Substitutions in a minibinder for a Nocardia DUF4254 protein

The target is a DUF4254 domain-containing protein from Nocardia, possibly a single domain of it.

Target sequence: MTSTAFEQDSPLPTGMTILGAVLGWSEGEDLADPILAGAVELVEIARAEGLAGERLSAARAEQMRRIDTAVAEALPVPSIATPPHTETVAMSLARMASYAARLDDSHTATSLIMVWGPLFELAVALDGLLTDLAVGRRRVPLSIWWAGLGATAHTPEHP

Starting binder sequence: MEELKKKLLKADLDEQIKLFREFLKENGISESEVDIPELRQFTGDLMKQYRKEHPEDKDPSEMQEKLVLFFRHIMQIAVLAKIFKN

The two are predicted to dock like this:
Amino acid sequence: MTSTAFEQDSPLPTGMTILGAVLGWSEGEDLADPILAGAVELVEIARAEGLAGERLSAARAEQMRRIDTAVAEALPVPSIATPPHTETVAMSLARMASYAARLDDSHTATSLIMVWGPLFELAVALDGLLTDLAVGRRRVPLSIWWAGLGATAHTPEHP
Amino acid sequence: MEELKKKLLKADLDEQIKLFREFLKENGISESEVDIPELRQFTGDLMKQYRKEHPEDKDPSEMQEKLVLFFRHIMQIAVLAKIFKN
Repeated sequence: MTSTAFEQDSPLPTGMTILGAVLGWSEGEDLADPILAGAVELVEIARAEGLAGERLSAARAEQMRRIDTAVAEALPVPSIATPPHTETVAMSLARMASYAARLDDSHTATSLIMVWGPLFELAVALDGLLTDLAVGRRRVPLSIWWAGLGATAHTPEHP
Repeated sequence: MEELKKKLLKADLDEQIKLFREFLKENGISESEVDIPELRQFTGDLMKQYRKEHPEDKDPSEMQEKLVLFFRHIMQIAVLAKIFKN
């Protein structure tokens, strides 16, 4: 017997579906979902940053904006009284993408713990966030707060 | 190899782990030497095969979630094996 249908009715992907996307297992019609397509792009950006040794902050910000727009469009407008989460979906996804980009170079027990462990934990946490967003238990911070700073300045996030 | 993939797609998680560990043992592959890029590719190939065999399933998230958990568990086994190989 399968799970209840409410998980299949969500307007948002699950955190585990997003994890599959950042691991490179999504293709074809899966990528019609802009959240999954954005996740794949964030991994490619993170890989390109690692190979070139340079920051691709504008490309990353563009994909993050597209992901957060897709999330907002999939949901009814939240009440300001709805408790906010501390960051947007795209912020969590970008962190997942950074870990996913490092996975193939993680060959020791220590490196796997430091890369796979956080990646999986982020996916579990993101799954909880996406569930709460879909049912209206939480909202993401208003995009205007972070978008206003991003519209006029591009500051590196990390090395 | 094709028979392993067919079995893995039909099995629950516990049986998937058992089948894969038996495959490693039968082929003389140490769990400490499991190659992560190859495991990621193999698991992706399982997902690709599922999509080909089930084109009617427009939202294969249940299978993808199963394969994520399979990947996670094999990773845990590999990490533990690397630790104890010292």

All structures and binding effects described here are computed predictions, and none has been measured.

Problem: With the starting binder as the template, what does Arg51→Tyr in its helix 3 do?

Solution: The mutant is predicted to bind much worse. Arg51 forms a salt bridge with target Asp30 and a hydrogen bond to the target's Trp25 backbone. Tyrosine hydrogen-bonds to Asp30 and rests against target Glu27, but gives up the charge pairing and the backbone bond. Binder Gln64 also loses its bond to the target's Thr17 backbone. These losses may together outweigh the new contacts, and arginine stays.

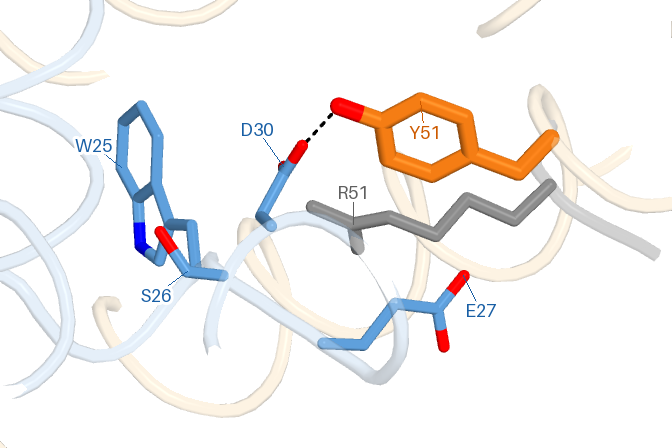
Arg51→Tyr near target Trp25, Glu27 and Asp30, with the old side chain gray, the new one orange and target residues blue. Here and below, any dashes link polar atoms that lie close in one sampled model; the text follows the consensus of the predictions, so the two can differ.

Problem: What follows from Arg72→Asn in the binder's helix 4?

Solution: This is a predicted gain. Both side chains lie against target Trp116 and Phe120, but asparagine also hydrogen-bonds to Trp116. A short, neutral amide probably suits this aromatic patch because it can pair with the tryptophan while preserving the packing. The mutant becomes the template.

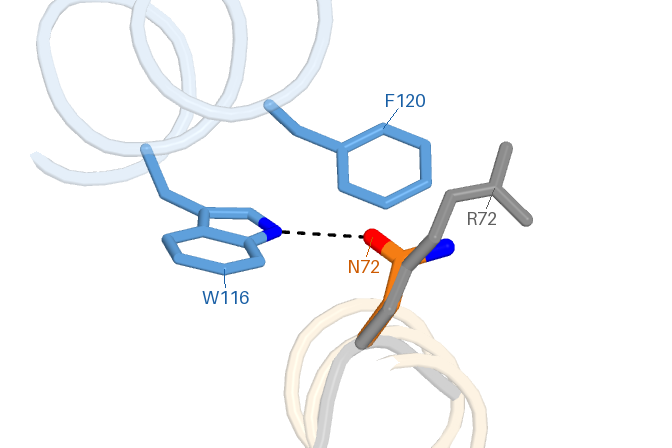
Arg72→Asn beside target Trp116 and Phe120.

Problem: How does Asn72→Tyr fare at the same binder position?

Solution: It is predicted to be very damaging. Tyrosine still touches target Trp116 and Phe120, but the hydrogen bond disappears. Arginine lacked that bond too, so the rigid ring's bulk may add to the cost. Asn72 is kept.

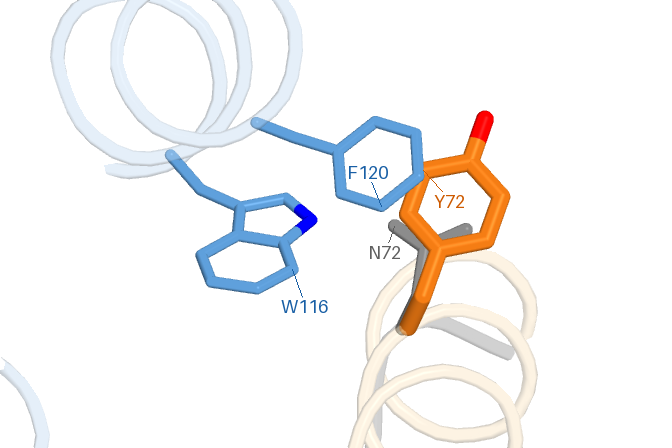
Asn72→Tyr with target Trp116 and Phe120.

Problem: What is the effect of Arg40→Leu in the binder's helix 3?

Solution: A large loss is predicted. Arg40 packs against target Leu23, hydrogen-bonds to its backbone and forms a salt bridge with target Asp104, although it sits near the like-charged target Arg47. Its own backbone bonds to target Trp25. Leucine keeps none of this and only grazes the target, while binder Ile36, Pro37 and Phe71 each lose packing. The wider disturbance may matter more than the missing charge. The template is unchanged.

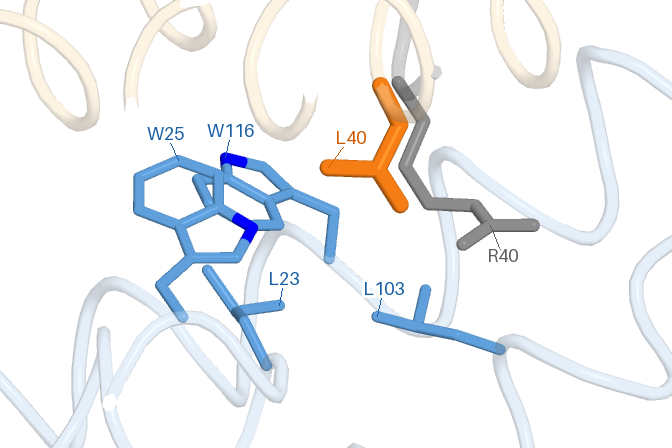
Arg40→Leu near target Leu23, Trp25, Leu103 and Trp116, with the old binder laid onto the new pose.

Problem: What happens with Met75→Arg in the binder's helix 4?

Solution: Predicted binding is far worse. Methionine lies against target Trp116, whereas arginine reaches target Leu103 and bonds to the target's Ser111 backbone. The binder shifts, and its Ile36 leaves target Leu103 and Leu112. A charge is probably hard to accommodate among these nonpolar groups, so Met75 remains.

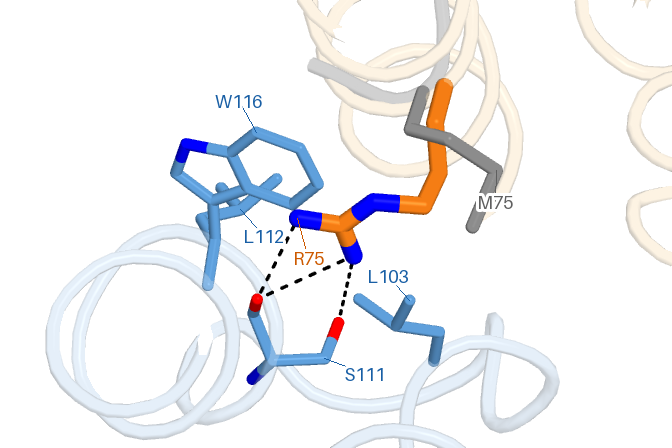
Arg40's neighbouring helix aside, this view shows Met75→Arg with target Leu103, Ser111 and Trp116, the old binder laid onto the new pose.

Problem: Does Ile83→Trp, near the binder's C-terminus, change anything?

Solution: It is predicted to be tolerated, without benefit. Either side chain touches target Ala109, and the larger ring finds no further partner. The template retains isoleucine.

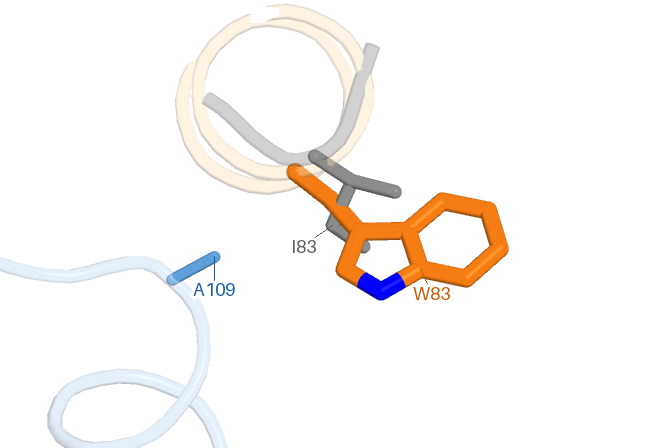
Ile83→Trp next to target Ala109.

Problem: How does the binder respond to Arg40→Val?

Solution: The mutant is predicted to bind about as well as the template. Valine gives up the salt bridge with target Asp104 and the contacts with target Leu23, so these appear dispensable. Unlike leucine, it preserves the backbone hydrogen bond to target Trp25, which may explain the difference. With no advantage to valine, Arg40 stays.

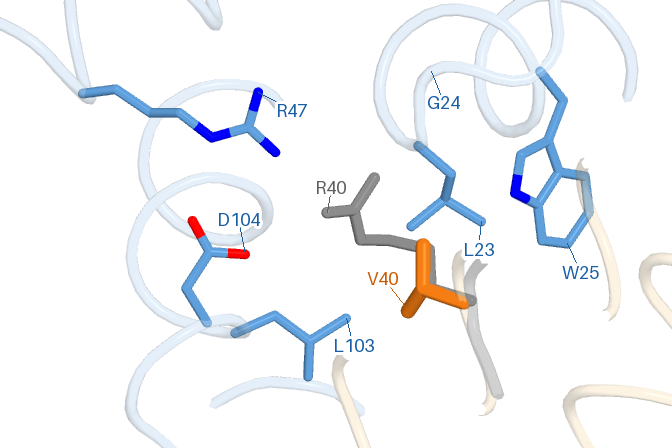
Arg40→Val among target Leu23, Trp25, Arg47 and Asp104.

Problem: What comes of Gln64→Met in the binder's helix 4?

Solution: The substitution is predicted to be advantageous. Glutamine bonds to the target's Thr17 backbone and touches target Gly20. Methionine trades that bond for packing against target Trp25 while still covering Gly20, and binder Arg40 gains a bond to the target's Ala100 backbone. That last bond also appears in mutants that bring no gain, so the flexible, nonpolar chain against the tryptophan is the likelier cause. Met64 joins Asn72 in the template.

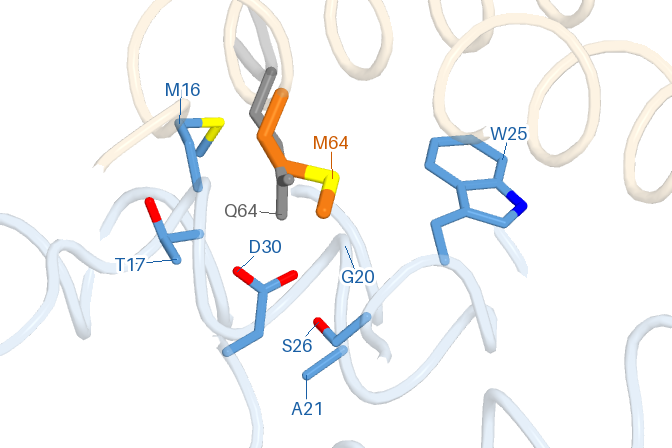
Gln64→Met with target Thr17, Gly20 and Trp25.

Problem: What does Phe71→Leu do in the binder's helix 4?

Solution: It brings a large predicted loss. Phenylalanine spans target Trp25, Leu103 and Trp116, while leucine reaches only the tryptophans. Binder Arg40 also loses its bonds to target Val22 and Trp25. The full ring seems necessary to fill this hydrophobic space and support the neighbouring contacts, and it is retained.

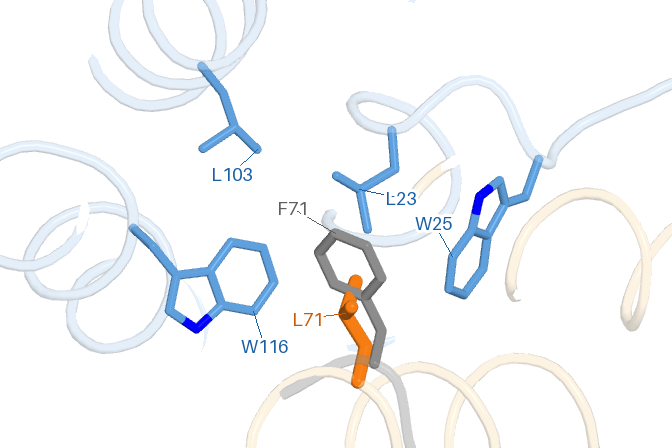
Phe71→Leu amid target Leu23, Trp25, Leu103 and Trp116.

Problem: How does Leu67→Trp in the binder's helix 4 compare?

Solution: Predicted binding is essentially unchanged. Both residues merely brush target Trp25, so the extra bulk adds no real packing, and binder Ile83 slips off target Ala109. The substitution is not adopted.

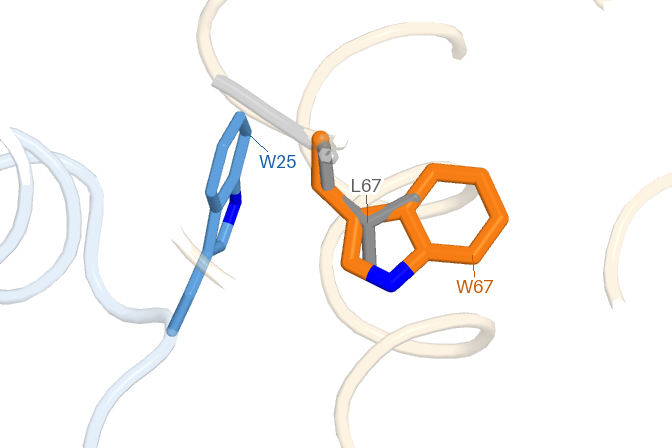
Leu67→Trp near target Trp25.

Problem: What results from Val68→Ile, the next binder position along?

Solution: The prediction is neutral. Valine sits against target Leu19 and Trp25, and isoleucine additionally reaches target Met16 and Phe120. The contacts do not explain why this brings no gain. Val68 stays.

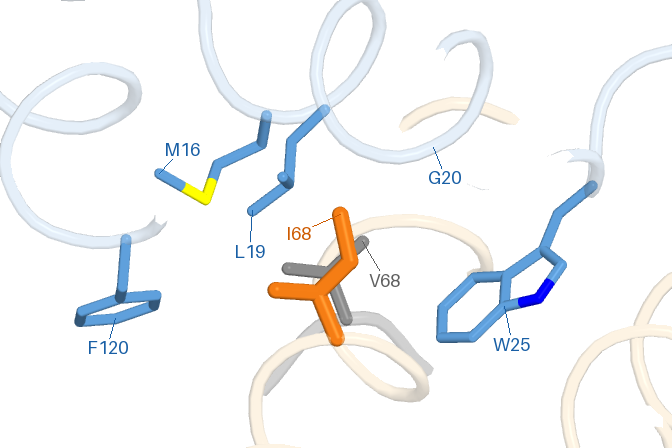
Val68→Ile with target Met16, Leu19, Trp25 and Phe120.

Problem: What about Glu65→Tyr in the binder's helix 4?

Solution: This mutant is predicted to bind much like the template. Glutamate hydrogen-bonds to target Thr14 and touches target Met16, while tyrosine keeps only the Met16 contact. The bond to Thr14 apparently contributes little. Glu65 is left in place.

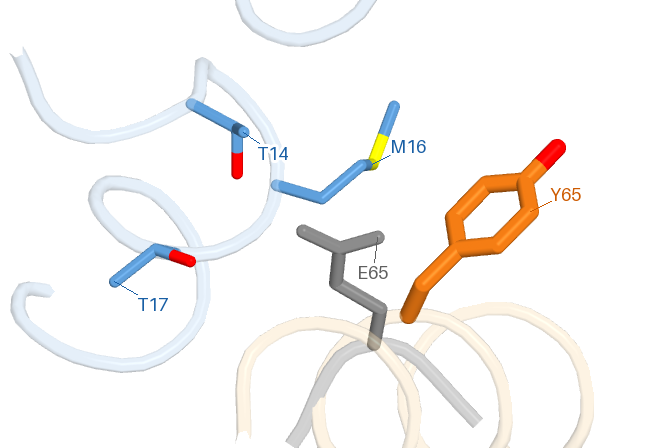
Glu65→Tyr beside target Thr14 and Met16.

Problem: What is the outcome of Lys58→Arg in the binder loop between helices 3 and 4?

Solution: No appreciable change is predicted. Lysine forms a salt bridge with target Glu29, whereas arginine makes no lasting contact. Such a pair may be worth little if water competes for both charges. The template keeps lysine.

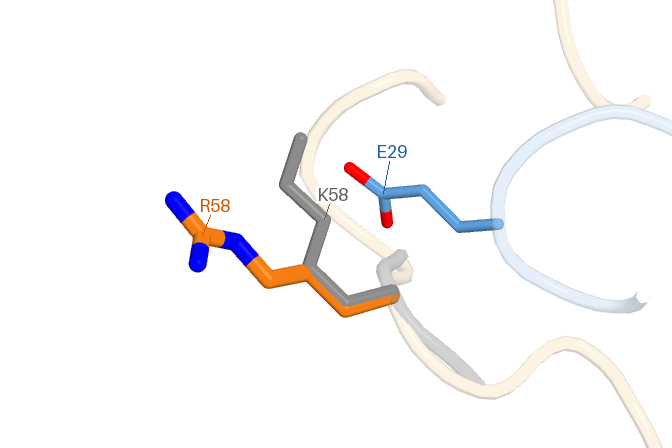
Lys58→Arg near target Glu29.

Problem: How does Thr43→Met in the binder's helix 3 fare?

Solution: It is predicted to be tolerated. Methionine leans on target Trp25 just as threonine does, and binder Lys48 picks up a contact with target Glu27. The longer chain finds no new partner of its own and is not carried forward.

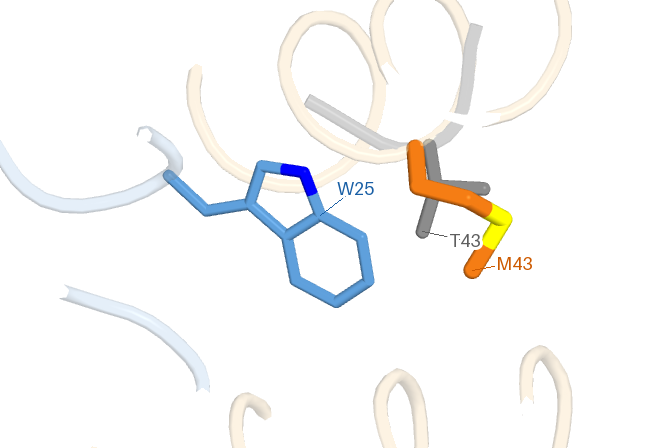
Thr43→Met against target Trp25.

Problem: What does Arg51→Tyr do now that the binder carries Met64 and Asn72?

Solution: This time the predicted effect is neutral. Arginine's salt bridges with target Glu27 and Asp30 and its bond to the target's Trp25 backbone give way to tyrosine packing along target Ser26, Glu27 and Asp30, with hydrogen bonds to the Glu27 backbone and Asp30. Binder Met47, Lys48 and Pro60 also gain contacts. This broader fit may supply the compensation missing in the starting binder, though neither earlier substitution can be singled out as responsible. Arg51 remains.

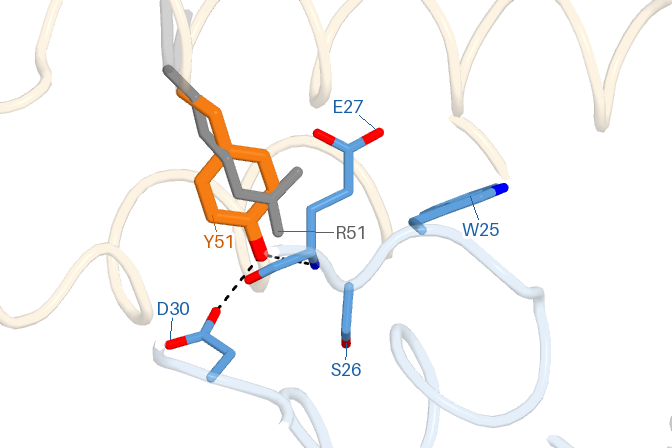
Arg51→Tyr with target Trp25, Ser26, Glu27 and Asp30.

Problem: What follows from Gly44→Pro in the binder's helix 3?

Solution: The mutant is predicted to bind far worse. Proline presses against target Trp25, which glycine scarcely touches, but binder Ile36 and Pro37 lose hold of target Leu103 and Asp104, and binder Arg40 loses its bond to target Val22. Proline cannot donate a helical backbone hydrogen bond and probably distorts this helix. Glycine is kept.

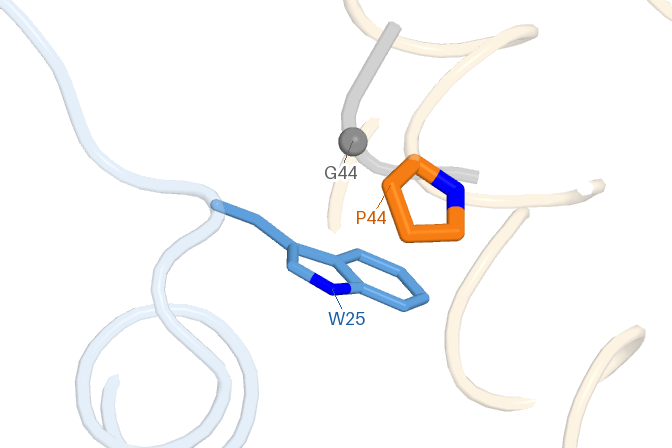
Gly44→Pro next to target Trp25.

Problem: What is the effect of Thr43→Ile in the binder?

Solution: Neither a gain nor a loss is predicted. Isoleucine touches target Trp25 as threonine and methionine do, suggesting that extra hydrophobicity here adds little. Thr43 stays.

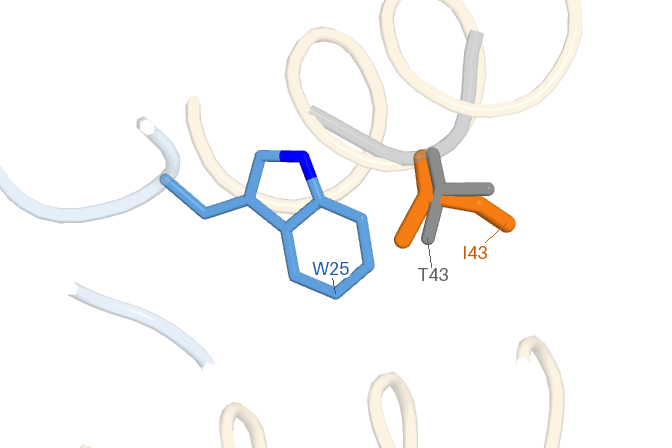
Thr43→Ile against target Trp25.

The best design carries Gln64→Met and Arg72→Asn. It is predicted to bind better than the starting binder, and its interface is modelled with confidence.

Final binder sequence: MEELKKKLLKADLDEQIKLFREFLKENGISESEVDIPELRQFTGDLMKQYRKEHPEDKDPSEMMEKLVLFFNHIMQIAVLAKIFKN

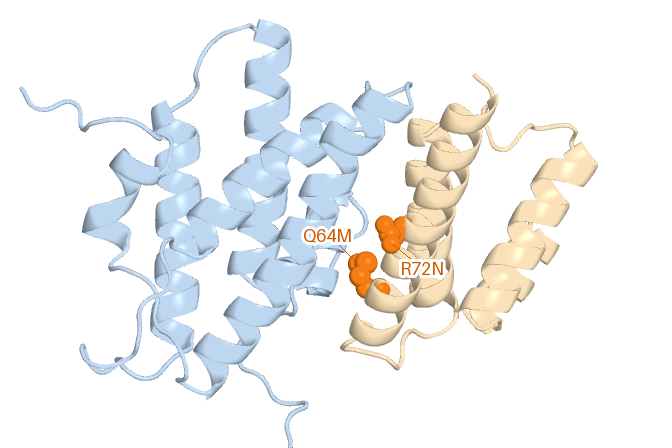
The whole final complex, with the target pale blue, the binder pale orange and the side chains that differ from the start as orange spheres.

The predictions favor a binder that covers target Trp25 and Trp116 and the nonpolar residues around them. On the binder, that means a full aromatic ring at 71, methionine at 64 and 75, a branched nonpolar residue at 68, and a short amide at 72 that hydrogen-bonds to target Trp116. Binder Ile36 and Val79 extend the packing over target Leu112. Binder position 40 accepts arginine or valine, both of which preserve the backbone bond to target Trp25. Arginine is the more dependable choice at binder position 51, facing the target's acidic Glu27 and Asp30, because tyrosine's effect depends on the rest of the design.

Binder positions 43, 58, 65, 67 and 83 accept the substitutions tried but gain nothing from them. The predictions argue against leucine at 40 or 71, proline at 44, tyrosine at 72 and arginine at 75.